Substitutions in a minibinder against a BlaI/MecI/CopY family regulator

The target is a BlaI/MecI/CopY family transcriptional regulator from Bacillota.

Target sequence: MKFSKLTKRESEIMSILWNTDSEMSAIDIMNASDGISLNTIQQTLQKLLKLNFIHISGVGMHKKSLTRLFRPSVDEADYISAFISKSAFAKLASNFIKQVNNEEALEELSELIVRKREELKD

Starting binder sequence: SGELTDEQKEFIDEVEDPLKRMFKSMFLDQSKDMRAELAELKKKVEEAAAEKDPEFKKLLKEYRALRRKYQSIARYYRVMPYVFANFLAEALAN

The predicted pose of the binder on its target:
Amino acid sequence: MKFSKLTKRESEIMSILWNTDSEMSAIDIMNASDGISLNTIQQTLQKLLKLNFIHISGVGMHKKSLTRLFRPSVDEADYISAFISKSAFAKLASNFIKQVNNEEALEELSELIVRKREELKD
Amino acid sequence: SGELTDEQKEFIDEVEDPLKRMFKSMFLDQSKDMRAELAELKKKVEEAAAEKDPEFKKLLKEYRALRRKYQSIARYYRVMPYVFANFLAEALAN
Repeated sequence: MKFSKLTKRESEIMSILWNTDSEMSAIDIMNASDGISLNTIQQTLQKLLKLNFIHISGVGMHKKSLTRLFRPSVDEADYISAFISKSAFAKLASNFIKQVNNEEALEELSELIVRKREELKD
Repeated sequence: SGELTDEQKEFIDEVEDPLKRMFKSMFLDQSKDMRAELAELKKKVEEAAAEKDPEFKKLLKEYRALRRKYQSIARYYRVMPYVFANFLAEALAN
């Protein structure tokens, strides 16, 4: 596999970071969590840094002190894709396409696929 | 081979928008009842807090549990367009 499989706690913190477009401090992450202590968050951030799942993206201020700000280094879609087999994904994709209810978007996707197939013939 | 070519990356960028719109439309349709339940439960939590209702902690716990479930489903629908785009690009290359 391309990525290490995250623990439950690591996944919870990564989910918070992936749902936010901005850099976050450990306190920001704690406030967005459902009751995870600051100490646990600090320890988990150190593990995620070591795994290269996050990086320090900047420095901010909290109560007149400097604090590290974090951003993901791994895209959520890339992480999820690494653990789904191609056959399992094909089944998910088939079921998803059958449930599509946006005809305009589906037609747009179909046109892009047709155009790409024509390019591959060249 | 797990690495994407520049052509695959360009195709991914093009298909992401219609995929995002398809997943968003399905999510909004499938989550309608859950959104209504969340709104009602949030209102009950706010009323219980304002009235110092002894049921406040129970209602808050129920609200947080349902919100976590909703957020998990919402995230699935937000991520899946990009997962789809990646697999489509690979399928067309092979």

Every structure here, and the effect of every substitution, comes from computer prediction rather than measurement.

1. We begin with Met22Ala+Met26Ile in the binder's first helix, and the predicted effect is positive. Met22 reaches target Phe96, Val100, Ala105, Leu106 and Leu109, whereas alanine touches only Phe96. Ile26 keeps methionine's contacts with target Phe96, Gln99 and Val100, though binder Gln30 loses its hydrogen bond to that glutamine. Compact side chains may let the helix seat more comfortably despite fewer contacts. This candidate becomes the parent sequence.

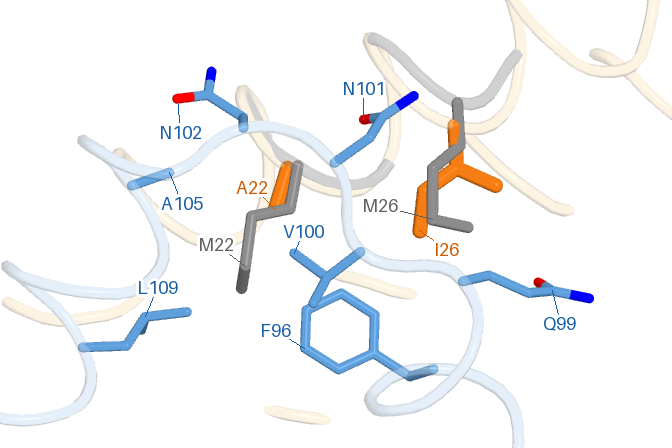
Met22Ala+Met26Ile, with old side chains in gray, new ones in orange, and target residues including Phe96, Val100 and Leu109 in blue. Only one of the repeated predictions is pictured each time, with dashes for its possible hydrogen bonds; only those that persist from model to model count as bonds in the text.

2. Pro18Gln+Tyr76Phe scores far below the parent sequence. Binder Pro18 rests against target Ala105, Glu108 and Leu109, while Tyr76, on the binder's second helix, only grazes target Leu92. The candidate cannot be placed reliably on the target. A polar glutamine may suit proline's largely nonpolar site poorly, but either substitution could be responsible.

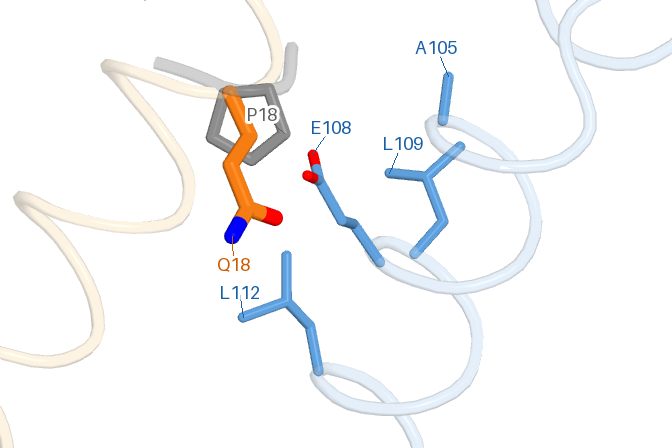
Pro18Gln beside target Ala105, Glu108 and Leu109.

3. Phe87Leu+Leu92Tyr is predicted to bind much more weakly. In the parent's second helix, Phe87 lies against target Ser81, Ile84 and Phe89, and Leu92 meets target Lys116. No dependable arrangement emerges for the new pair. Leucine is hydrophobic too, but may be a poor replacement for a broad, flat ring.

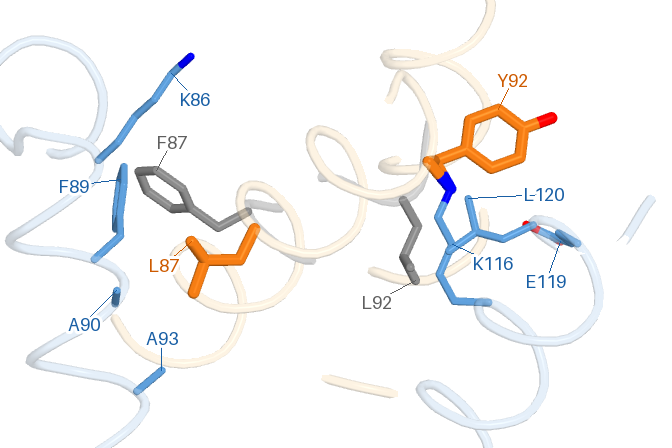
Phe87Leu+Leu92Tyr with target residues including Phe89 and Lys116.

4. Pro18Val+Lys42Glu scores above the parent sequence and replaces it. Valine, small and nonpolar like proline, covers the same target Ala105, Glu108 and Leu109. Binder position 42 has no lasting contact before or after. Elsewhere, binder Leu19 gains target Phe96 and binder Asn86 gains hydrogen bonds to target Asp78 and Ser81, while binder Val15 and Leu92 lose packing. The gains may outweigh the losses, but neither substitution can take sole credit.

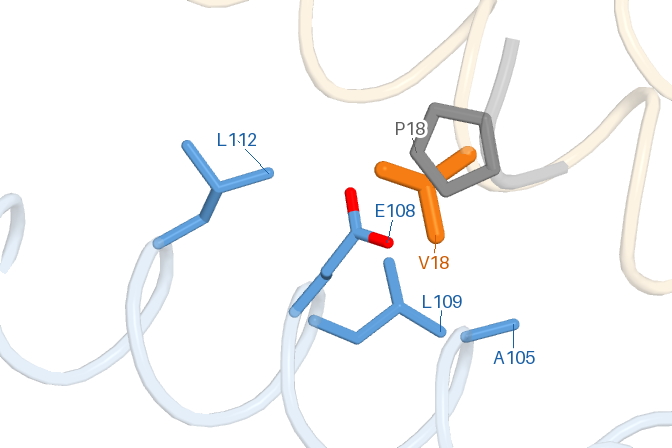
Pro18Val beside target Ala105, Glu108 and Leu109.

5. For Lys43Glu+Phe87Ala, the predicted effect is strongly negative. Binder Lys43 has no regular partner on the target, whereas Phe87 covers target Ser81, Ile84 and Phe89. The new complex is too uncertain to read, but shrinking that ring to a methyl group is the likelier cause.

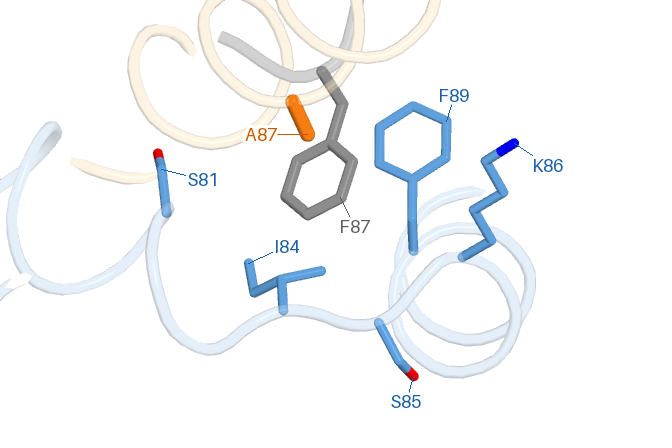
Phe87Ala near target Ser81, Ile84 and Phe89.

6. Glu14Trp+Arg75Asn scores far below the parent sequence. Binder Glu14 leans on target Leu112 and forms a salt bridge with target Arg115; binder Arg75 pairs with target Glu76. Both charges disappear, and the binder's placement becomes uncertain. Replacing a paired glutamate with bulky tryptophan could be costly, although this candidate does not separate the two effects.

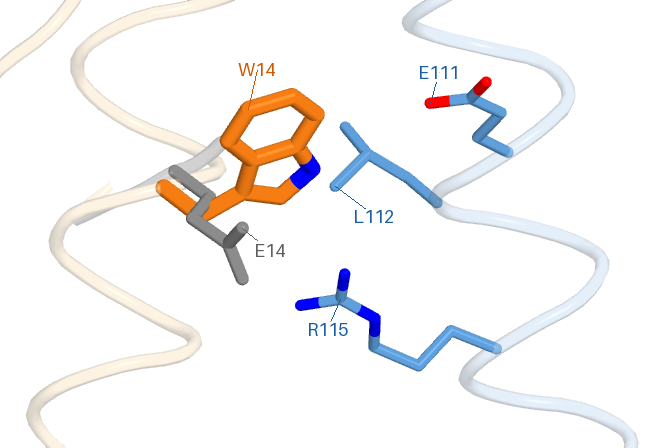
Glu14Trp with target Glu111, Leu112 and Arg115.

7. With Tyr82Gln+Phe87Ala, predicted binding is much weaker. Binder Tyr82 only brushes target Ala77; glutamine packs there and adds a hydrogen bond to target Asp75. Binder Ala87 still reaches target Phe89 but loses Ser81 and Ile84. The added polar contact apparently cannot make up for the missing ring.

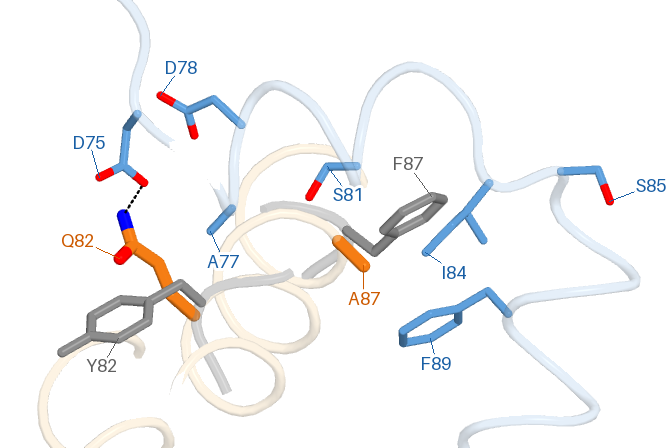
Tyr82Gln+Phe87Ala among target Asp75, Ala77, Ser81, Ile84 and Phe89.

8. Ser25Ala+Arg75Met has a large negative predicted effect. Alanine lacks the hydroxyl with which serine can bond to target Asn101, and methionine lacks arginine's charge for pairing with target Glu76. Two polar contacts of the parent are thus put at risk together, and without a trustworthy structure we cannot tell from this candidate which matters.

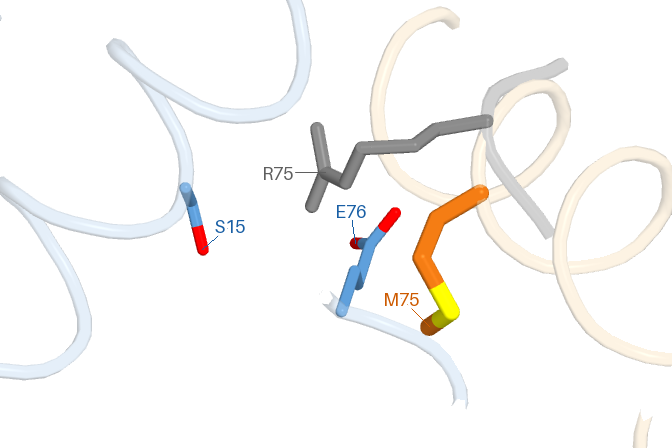
Arg75Met beside target Ser15 and Glu76.

9. Arg21Ser+Asn86Ile is predicted to bind more weakly. Binder position 21 loses its salt bridge to target Glu108, and position 86 trades hydrogen bonds with target Asp78 and Ser81 for packing against target Phe89. The binder shifts: its Ala22 and Ile26 leave target Phe96, and its Ser25 releases target Asn101. The new hydrophobic contact may favor a position that suits the first helix less well.

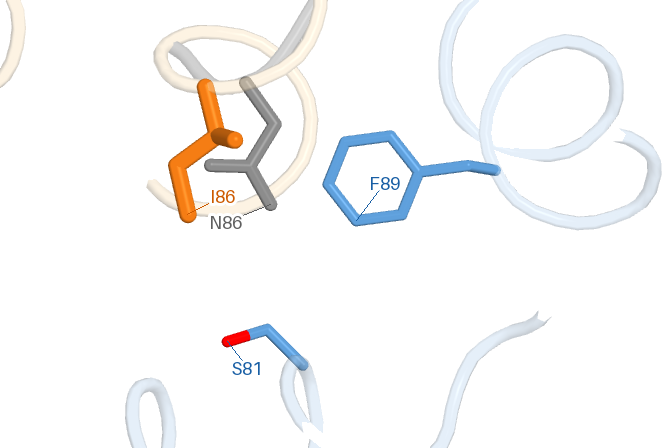
Asn86Ile near target Ser81 and Phe89, with the old binder superimposed on the new pose.

10. Val79Arg+Phe87His scores far below the parent sequence. Binder Val79 sits against target Glu76 and Ala77, and Phe87 against target Ser81, Ile84 and Phe89. The prediction settles on no clear binding mode for their replacements. A long charged chain and a smaller polar ring may both fit poorly where nonpolar side chains sit in the parent.

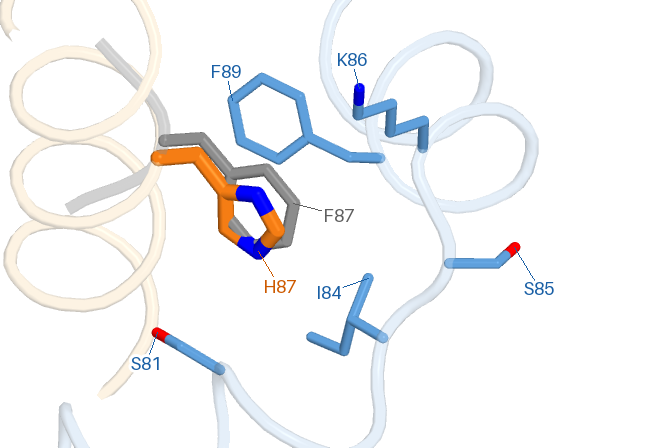
Phe87His near target Ser81, Ile84 and Phe89.

11. Val18Pro+Ala85Thr is predicted to bind more tightly and becomes the parent sequence. The restored proline meets target Ala105, Glu108 and Leu109, just as valine does, and binder position 85 makes no persistent contact in either form. Binder Val15 regains target Leu112, while binder Asp17 approaches the like-charged target Glu108. These mixed changes do not clearly explain the gain.

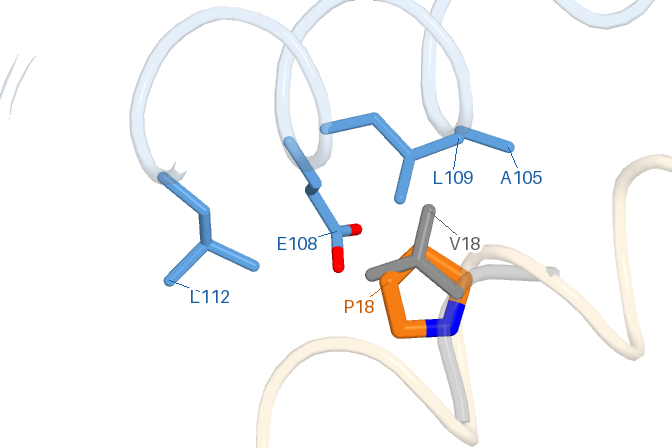
Val18Pro beside target Ala105, Glu108 and Leu109.

12. The predicted effect of Leu19Val+Arg21Lys is strongly negative. Binder Leu19 packs against target Phe96 and Leu109, which the shorter valine hardly reaches. Lysine keeps arginine's salt bridge to target Glu108 and adds one to target Glu104. Since charge pairing survives, lost hydrophobic packing is the more plausible cause.

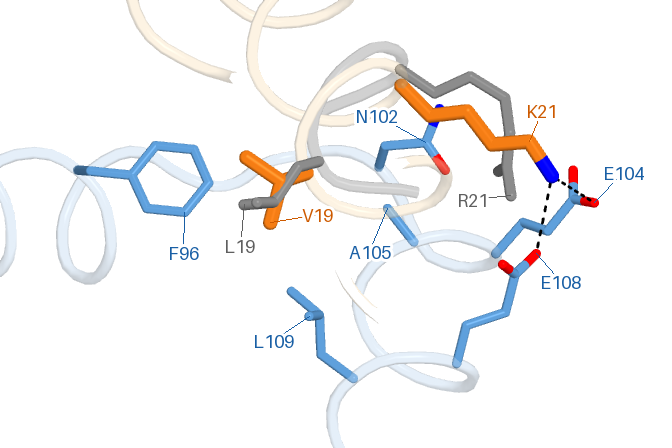
Leu19Val+Arg21Lys with target Phe96, Glu104, Glu108 and Leu109.

13. Pro18Glu+Ala22Ser is expected to bind much more weakly. In the parent, Pro18 touches target Ala105, Glu108 and Leu109, and Ala22 touches target Phe96. The new contacts cannot be assigned reliably. An acid near target Glu108 could be repelled, and a hydroxyl against the phenyl ring could be buried without a good hydrogen-bond partner.

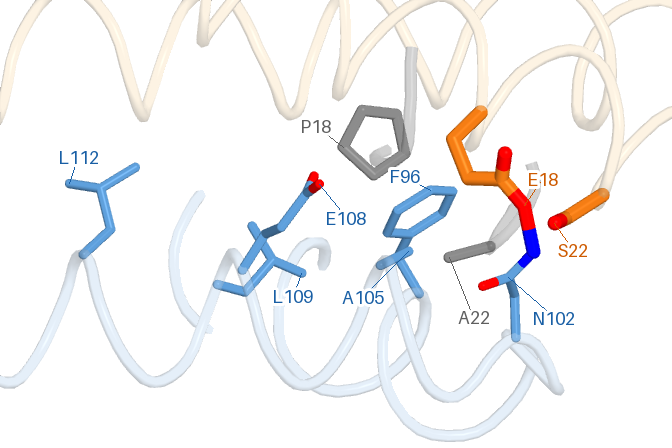
Pro18Glu+Ala22Ser with target Phe96, Ala105, Glu108 and Leu109.

14. Arg75Gln+Glu90Asp scores about level with the parent sequence, which stays in place. Binder Arg75 has a hydrogen bond to target Ser15 and a salt bridge to target Glu76; glutamine instead hydrogen-bonds to that glutamate and touches target Asn19. Either acid at binder position 90 merely skims target Lys86. The charge at position 75 therefore looks dispensable.

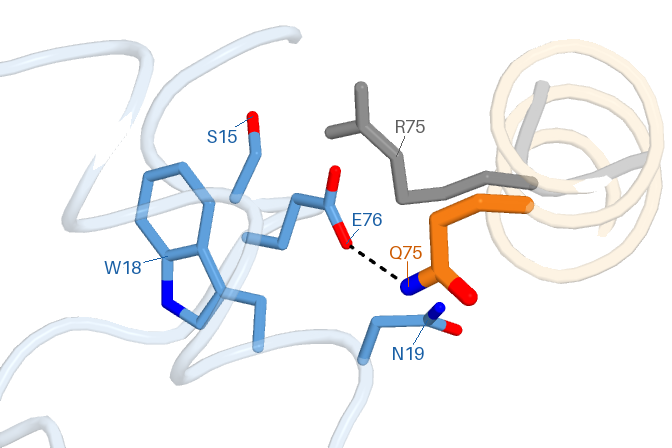
Arg75Gln among target Ser15, Trp18, Asn19 and Glu76.

15. Ile26Thr+Gln30Thr has a negative predicted effect. Binder Thr26 keeps target Phe96 and Gln99 but loses Val100, and position 30 gives up a marginal contact with target Gln99. Binder Ala22 picks up target Val100, but binder Leu19 loses target Phe96. Smaller, more polar threonine probably covers this hydrophobic patch less well than isoleucine.

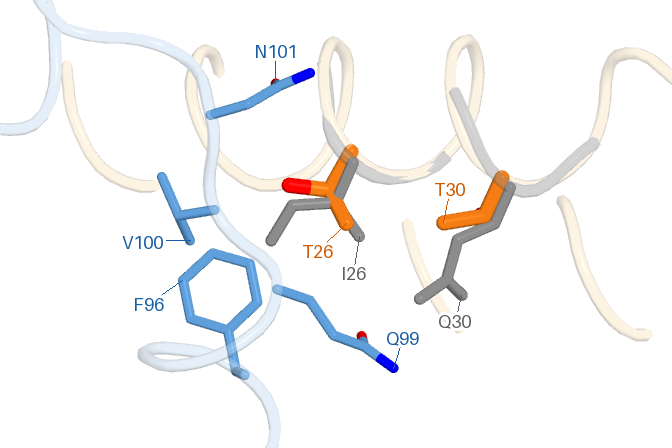
Ile26Thr+Gln30Thr beside target Phe96, Gln99 and Val100.

16. Ser25Asn+Phe87Tyr scores far below the parent sequence. Binder position 25 exchanges its hydrogen bond to target Asn101 for packing against target Asn102. Binder Tyr87 retains target Phe89 but loses Ser81 and Ile84. The site may not accommodate even an added hydroxyl on the ring, although the lost hydrogen bond could also contribute.

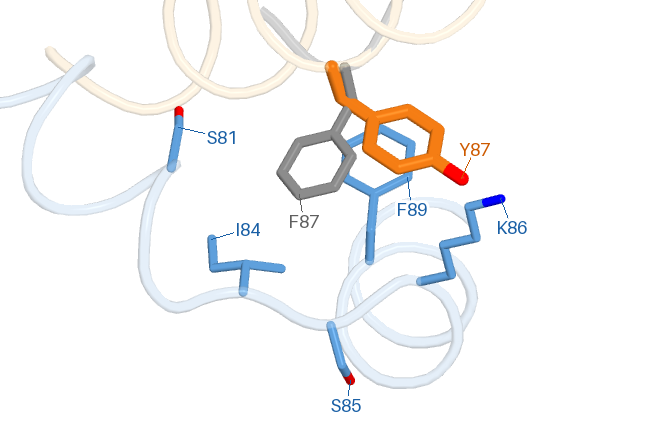
Phe87Tyr near target Ser81, Ile84 and Phe89.

17. Weaker binding is predicted for Arg68His+Met80Ile, both in the second helix. Binder Arg68 forms a salt bridge with target Asp34, while the shorter, mostly neutral histidine finds no stable partner. Binder position 80 swaps a faint contact with target Ile80 for one with target Leu92. The missing salt bridge is a reasonable, though unisolated, explanation.

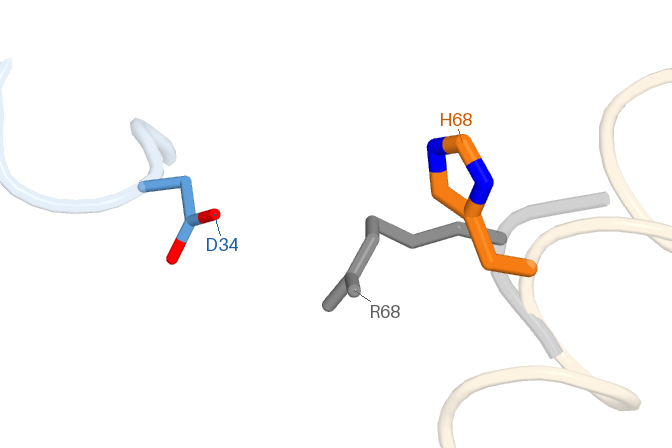
Arg68His beside target Asp34.

18. Val79Arg+Tyr82Val has a strongly negative predicted effect. Binder Arg79 gains a salt bridge to target Glu76 but leaves target Ala77, against which binder Val82 now packs. Other contacts appear, including a salt bridge from binder Arg75 to target Asp21, yet binder Arg68 loses target Asp34 and binder Arg78 loses its hydrogen bond to target Asn19. The extra arginine may disturb its neighbors more than it helps.

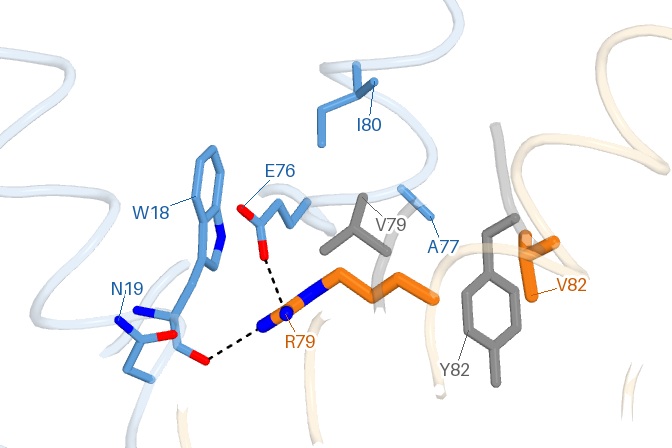
Val79Arg+Tyr82Val with target Asn19, Glu76 and Ala77.

19. Arg21Thr+Arg75Ser leaves predicted binding essentially unchanged and is not carried forward. Binder Thr21 touches target Ala105 in place of the salt bridge to target Glu108. Binder Ser75 gives up arginine's bonds to target Ser15 and Glu76, and only grazes target Asn19 and Glu76. Binder Asp17 is no longer close to target Glu108, which may offset some loss. Neither salt bridge appears essential.

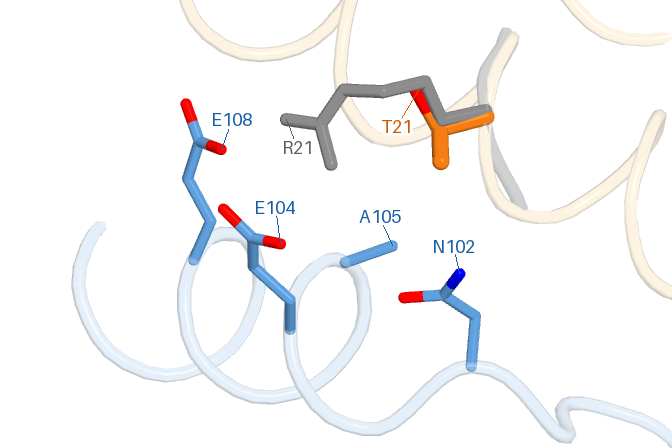
Arg21Thr near target Glu104, Ala105 and Glu108.

The best design overall is candidate 11, which scores far above the start. It carries Met22Ala+Met26Ile+Lys42Glu+Ala85Thr, with position 18 back at proline, and its interface is predicted with confidence.

Final binder sequence: SGELTDEQKEFIDEVEDPLKRAFKSIFLDQSKDMRAELAELEKKVEEAAAEKDPEFKKLLKEYRALRRKYQSIARYYRVMPYVFTNFLAEALAN

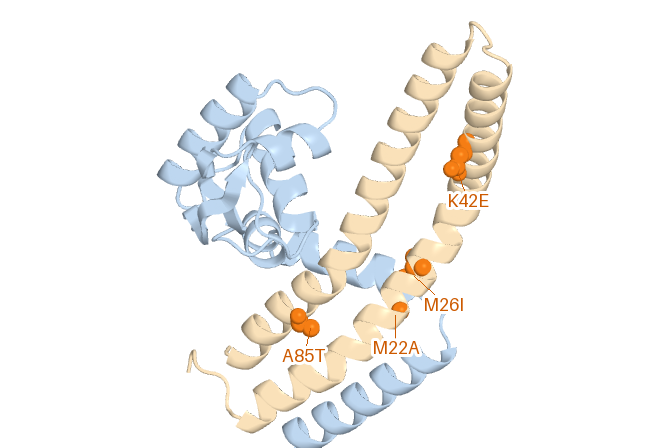
The whole final complex, with the target in pale blue, the binder in pale orange and side chains that differ from the start as orange spheres.

What does this target want from a binder? Because substitutions come in pairs, preferences at single positions remain inferences. On the binder's first helix, the predictions favor nonpolar side chains sized to the surface around target Phe96, Val100 and Leu109: proline or valine at 18, leucine at 19, and alanine at 22 together with isoleucine at 26. On the second helix, they favor phenylalanine at 87 against target Ser81, Ile84 and Phe89. This is the most consistent signal, since every candidate replacing it scores far lower. A compact valine at 79 also looks preferable to arginine. Binder Phe11, Phe23, Val83 and Phe84 add packing, though alternatives there are untested.

Around that core, the predictions favor keeping binder Ser25 bonded to target Asn101 and binder Asn86 to target Asp78 and Ser81, along with the salt bridges from binder Glu14 to target Arg115 and binder Arg68 to target Asp34. Binder positions 21 and 75 are more forgiving and can lose their charge. The changes to avoid, by these predictions, are making the hydrophobic positions polar, shortening binder Leu19, and giving up well-fitted packing for an extra salt bridge or hydrogen bond.